# Replacements in a minibinder against a fungal double-stranded RNA binding motif

The target is a double-stranded RNA binding motif from Sordariomycetes, possibly one domain of a larger protein.

Target sequence: MSTTSSNASNNGQSWQDRLEELCQTTSIPSPSFQIVSDRRGGRTAWSSQVVVNGQSIAARFWYDGKNLNNAKEDAAEVALNYLLTTGLSYQAPLHAQKSW

Starting binder, 72 residues: QPPSGYLAESARAMRAFLERVINGSPEEFERNLMMAKRPLENLATMEWDSEEDRRMNESILRRFAARLAARQ

Backbone model:
Amino acid sequence: MSTTSSNASNNGQSWQDRLEELCQTTSIPSPSFQIVSDRRGGRTAWSSQVVVNGQSIAARFWYDGKNLNNAKEDAAEVALNYLLTTGLSYQAPLHAQKSW
Amino acid sequence: QPPSGYLAESARAMRAFLERVINGSPEEFERNLMMAKRPLENLATMEWDSEEDRRMNESILRRFAARLAARQ
């Protein structure tokens, strides 16, 4: 019973970092972020797309310019969830371990 | 063609998302807490053209904070 519980270092890892890590561990290319903007209505709205495994995945929301990094985090979270739920990167279908 | 207010429409979507998080189970609240951080920061810091939108943002921010405090 001599276990220490000072392992809270993971609490600071961003979604962008987690997405990058998943891409590395599953041998797909690193994610590529694109910033998009639209100034309809007199104020600029910002969002992001991220290209992962050939798929362009958009953030869920459009953000104020002061929140541009949150746009990238949003896109990264969506992309991570996409990869985990589709099994494209890790949870391979039956065929990935046996061809066919 | 009237301009669409992407920020206003996005703020509405953010509020709807936060409503679901606030009203969700404890498990749903914890699962979505990190994602909720992004919309919360945006709604708290963005500029507004409409007083109605500002009031709705302030209401959701207050309600989220109350739910967060109740976790403890």

The site spans two target loops, one carrying R40 and R43, the other the aromatic run F61, W62 and Y63, and a helix bearing the acidic E73, D74 and E77. The binder faces it with two helices and the loop that follows them.

All structures and changes in binding here come from computation, not measurement. Each design is compared with the parent sequence, meaning the best one so far.

## M35R and D49Q

Together, M35R and D49Q are predicted to destabilize the complex. In the parent, M35 on binder helix 2 lies against target R60 and E77, and loop residue D49 forms a salt bridge with target R43. The variant has no reliable pose. Repulsion from R60 and loss of the charge pair are both plausible causes.

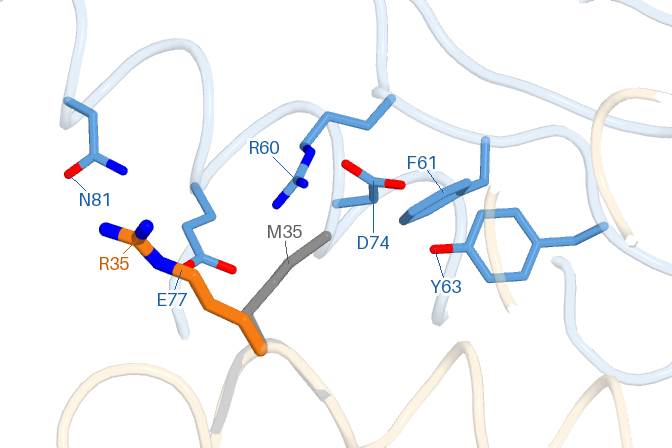
M35R overlaid on the parent's pose near target R60 and E77, with the old side chain gray, the new one orange and target residues blue. Each close-up shows one of several predicted models, with close polar atoms joined by dashes; the text counts only contacts that most of the models share.

## Y6F

Y6F, in binder helix 1, leaves predicted stability about the same and is not kept. Tyrosine rests against target D38 and R40 and hydrogen-bonds to R40. Phenylalanine, lacking the hydroxyl, loses that bond but keeps both neighbours and adds target W62, so the hydroxyl appears dispensable.

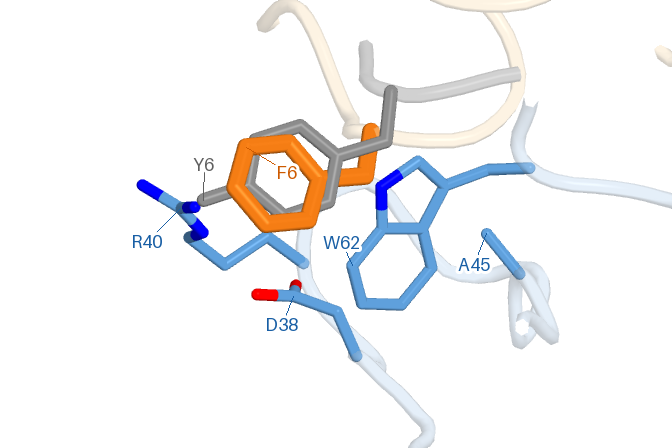
Y6F with target D38, R40 and W62.

## M35Q

M35Q is predicted to destabilize the complex. Glutamine has roughly methionine's length but puts a polar amide where the binder meets target R60 and E77. No dependable pose emerges, so a preference for nonpolar packing here is an inference.

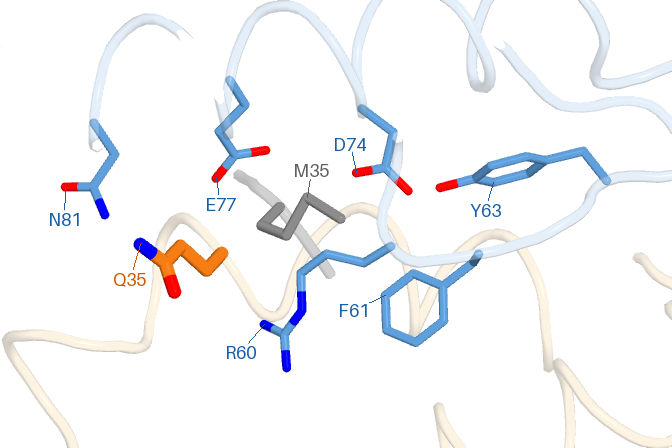
M35Q among target R60, F61, D74 and E77.

## E41Y and N42D

The helix 2 pair E41Y and N42D is predicted to destabilize the complex severely. Binder E41 hydrogen-bonds to target N70, while N42 sits against target Y63 and bonds to N67 and the D64 backbone. The variant cannot be placed with confidence. Aspartate lacks asparagine's hydrogen-bond donor and brings a negative charge near D64, though the bulky tyrosine may also contribute.

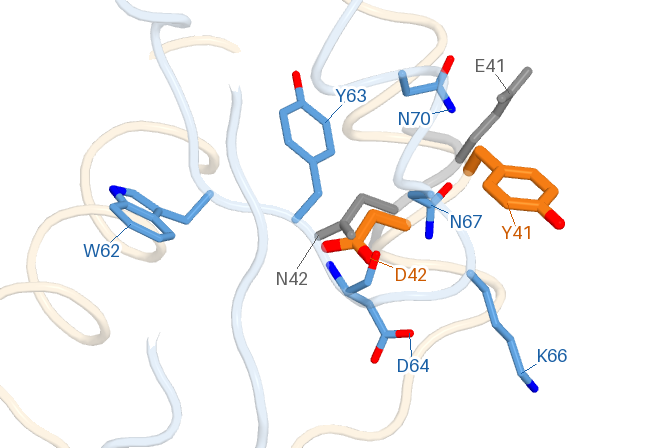
E41Y and N42D on the parent's pose, with target Y63, D64, N67 and N70.

## W48D

W48D, in the binder loop, is predicted to stabilize the complex, and this design becomes the parent sequence. Both side chains only graze target R43, and binder R38 loses its salt bridge to target E73, so the contacts do not explain the gain. An acid may simply suit the surroundings of R43 better than a large ring does.

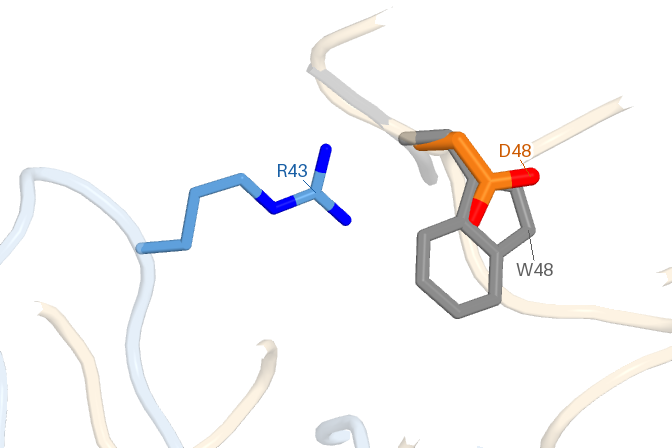
W48D beside target R43.

## M14A

A large destabilization is predicted for M14A. From binder helix 1, methionine reaches target F61 and Y63, and its flexible, sulfur-containing chain is well suited to aromatic rings. Alanine is probably too short to fill that space, although there is no trustworthy pose to inspect.

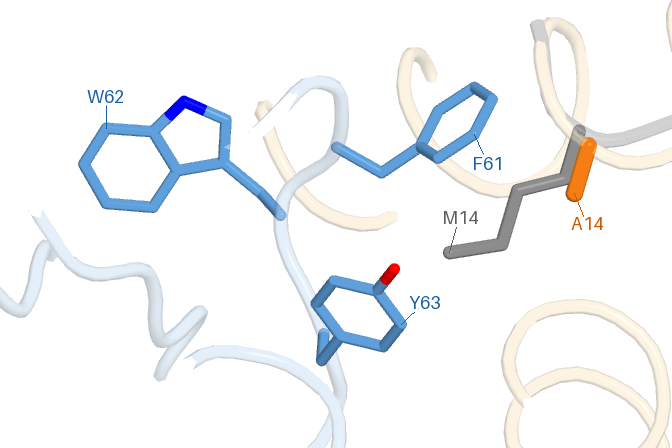
M14A on the parent's pose, with target F61, W62 and Y63.

## M34S

M34S is predicted to stabilize the complex and is carried forward with W48D. This helix 2 methionine touches target W15 in the starting design but has no consistent partner in the current parent. Serine hydrogen-bonds to target E77, suggesting that a small donor serves better beside this carboxylate.

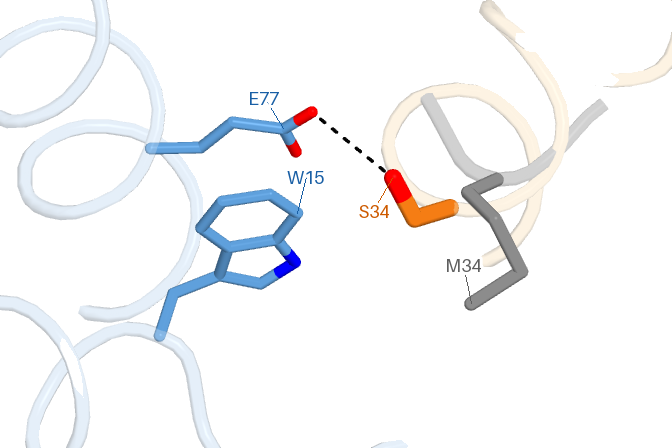
M34S with target W15 and E77.

## E41S

With E41S, predicted stability is essentially unchanged, and the parent keeps its glutamate. The hydrogen bond from this helix 2 position moves from target N70 to N67, and binder M35 gains contact with target D74. One polar contact seems to substitute for another.

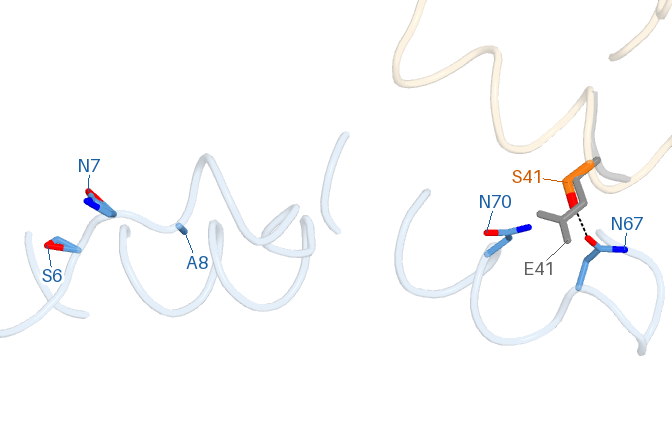
E41S near target N67 and N70.

## L7D and E47N

Combining L7D with E47N is predicted to destabilize the complex greatly. L7, in binder helix 1, nestles among target R43, A45, Y63 and D64, while loop residue E47 bonds to R43 through its own backbone. The variant's pose is uncertain. Placing a charge in leucine's niche is a likely cost, but the two replacements are not separated.

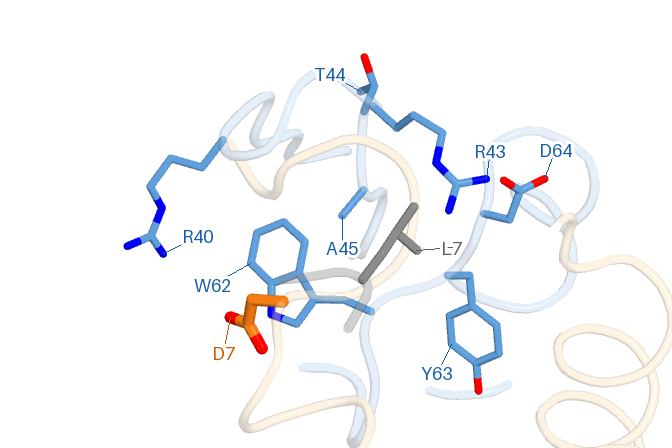
L7D on the parent's pose, with target R43, A45, Y63 and D64.

## T45M and D49N

T45M with D49N strongly destabilizes the predicted complex. Binder T45, at the end of helix 2, hydrogen-bonds to target N67, whereas methionine only brushes K66 and N67. Neutral N49 loses the salt bridge to target R43, and binder M46 leaves target D64. A new salt bridge from binder E47 to target K66 apparently cannot offset these combined losses.

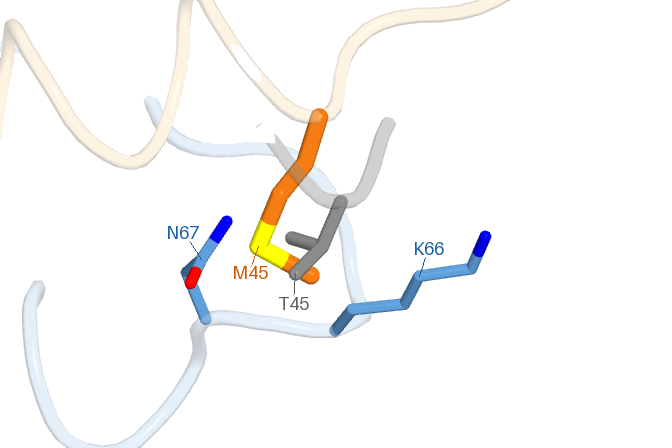
T45M beside target K66 and N67.

## Y6P

Y6P is predicted to stabilize the complex and joins the parent sequence. Proline keeps tyrosine's contacts with target D38 and R40, trades W62 for A45 and gives up the hydrogen bond to R40. A compact residue may fit closer to this part of the target, and proline is often tolerated near the start of a helix.

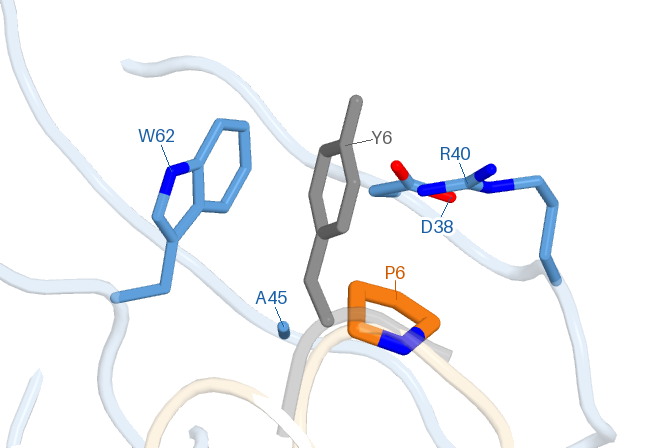
Y6P with target D38, R40, A45 and W62.

## T45F and E47W

The aromatic replacements T45F and E47W are predicted to destabilize the complex sharply. Binder F45 leans on target K66 in place of bonding to N67, and W47 loses the backbone hydrogen bond to target R43. Some contacts form elsewhere, but binder F17 leaves target F61 and binder S34 loses its bond to target E77. The added bulk may shift the whole binder.

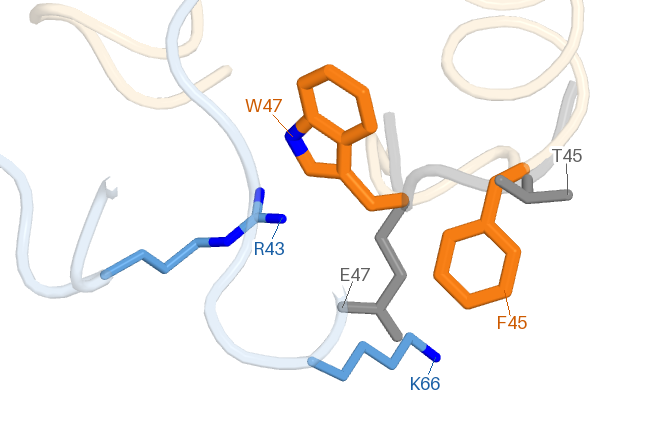
T45F and E47W near target R43 and K66, with the parent binder laid onto the new pose.

## T45N

For T45N, the prediction is a less stable complex. Asparagine still hydrogen-bonds to target N67, but binder L7 loses contact with target Y63. The bond alone therefore seems insufficient, and threonine's short, branched shape may also matter.

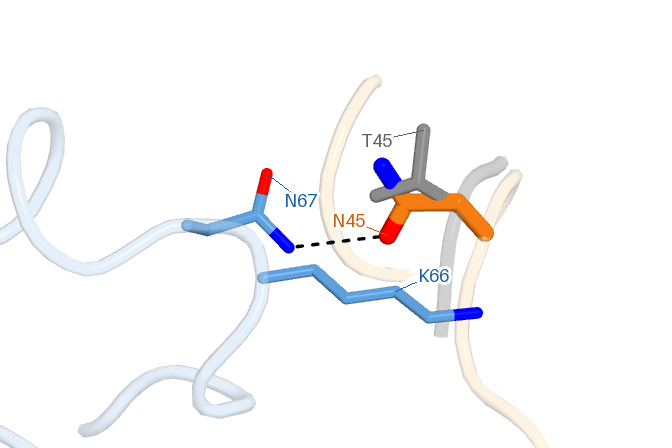
T45N with target K66 and N67.

## P6S and D48P

P6S and D48P together are predicted to stabilize the complex, and both are kept. Binder S6 stays against target D38, hydrogen-bonds to its backbone and forms a backbone-to-backbone bond with target R40. Serine offers a hydroxyl and an amide hydrogen, both absent from proline. Binder P48, like aspartate, makes only glancing contact with target R43 but might stiffen its own loop, so either replacement could contribute.

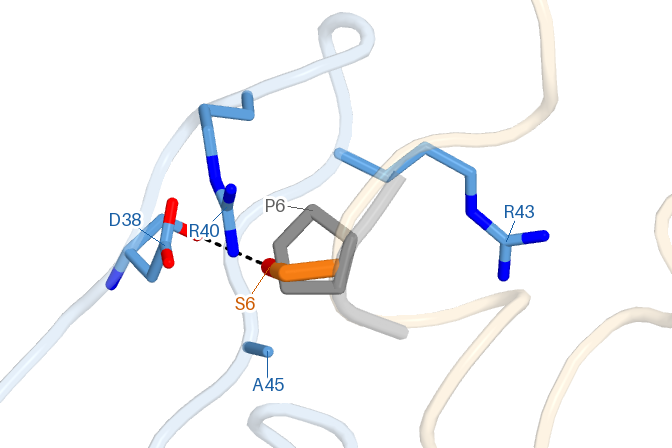
P6S near target D38, R40 and A45.

## M46W and D49P

In the binder loop, M46W plus D49P is predicted to destabilize the complex substantially. The packing of M46 against target D64 and the salt bridge from D49 to target R43 both disappear, and the new residues scarcely reach R43. Either loss could matter, as could proline's restriction of the backbone.

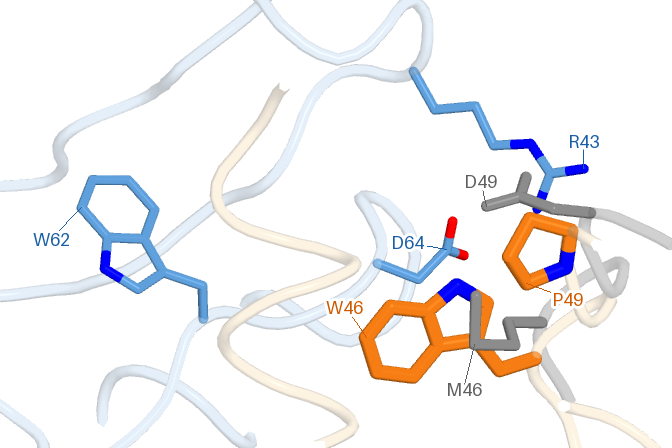
M46W and D49P with target R43, W62 and D64.

## L7Q

L7Q destabilizes the modelled complex. Binder leucine contacts target R43, A45 and D64; glutamine exchanges D64 for T44 and hydrogen-bonds to the T44 backbone. The new bond probably does not repay the lost nonpolar packing and the cost of stripping water from an amide.

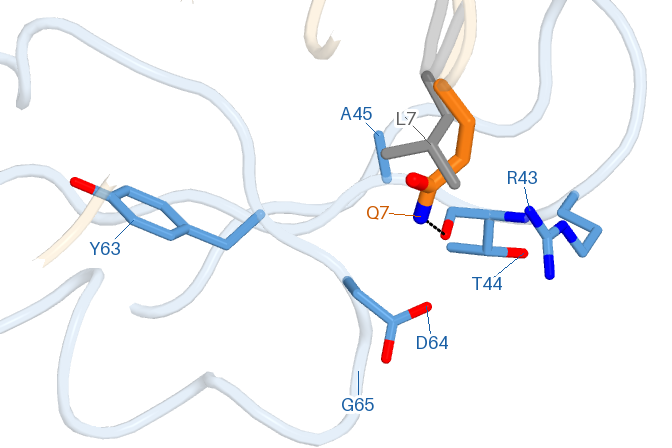
L7Q among target R43, T44, A45 and D64.

## S34D

S34D is predicted to destabilize the complex. Binder serine donates a hydrogen bond to target E77, whereas aspartate only skims W15 and E77, and binder F17 also loses contact with target R60. Exchanging a donor for a like charge beside E77 is the likely penalty.

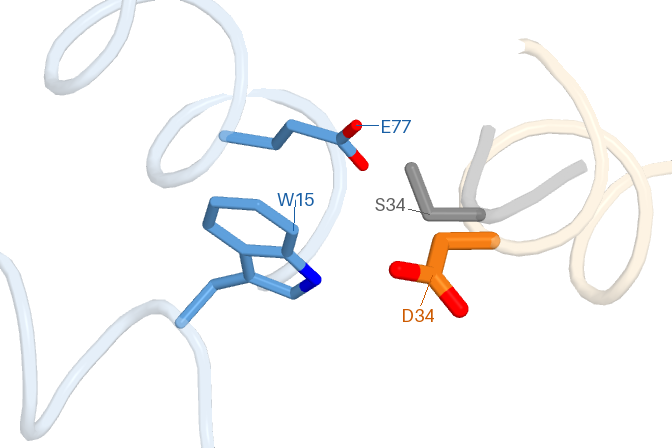
S34D beside target W15 and E77.

## L7W

Destabilization is also predicted for L7W. The binder's tryptophan retains leucine's contacts with target R43 and A45 but not with D64. Hydrophobicity alone appears insufficient, as the broad, rigid ring may fit this niche less well.

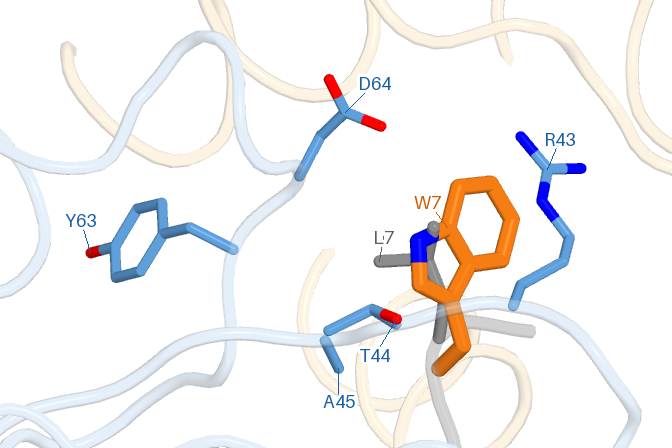
L7W with target R43, A45 and D64.

## The resulting sequence

The best design is the one made by P6S and D48P. It differs from the start by Y6S, M34S and W48P, and is predicted to form a far more stable complex, with a confidently modelled interface.

Final binder: QPPSGSLAESARAMRAFLERVINGSPEEFERNLSMAKRPLENLATMEPDSEEDRRMNESILRRFAARLAARQ

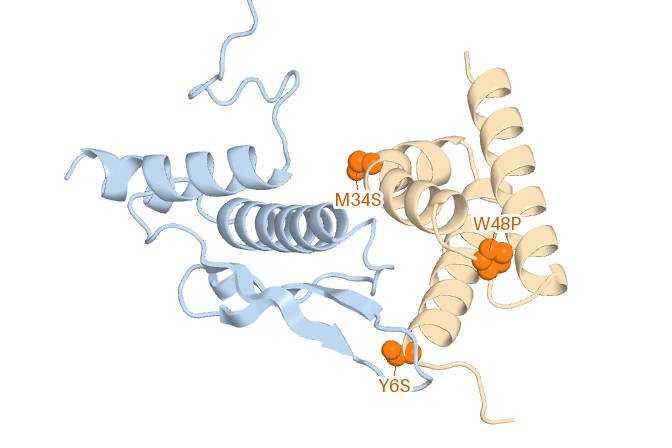
The whole final complex, with the target pale blue, the binder pale orange and side chains that differ from the start as orange spheres.

## What this target wants from a binder

The predictions favor a nonpolar centre over the target's aromatic loop. Binder M14, F17, M35 and P39 gather around target F61, with M14 also reaching Y63, while binder L7 fits against target R43, A45 and D64. Methionine at 14 and 35 and leucine at 7 outrank every alternative tried; the roles of F17 and P39 rest on modelled contacts alone.

Around this centre, the predictions favor small polar side chains: binder S34 for target E77, T45 for target N67, and N42 for target N67 and the D64 backbone. Binder D49 supplies an acid for target R43, although the evidence for N42 and D49 comes only from paired replacements. Binder position 6 does well with a compact residue, position 48 with aspartate or, alongside S6, proline, and position 41 accepts glutamate or serine.

The changes to avoid, by these predictions, are shortening binder M14, making position 7 or 35 polar, enlarging L7 and placing an acid at 34 beside target E77. Every design that adds bulky hydrophobic residues at binder positions 45 to 47 or removes the charge at 49 is also predicted to destabilize the complex.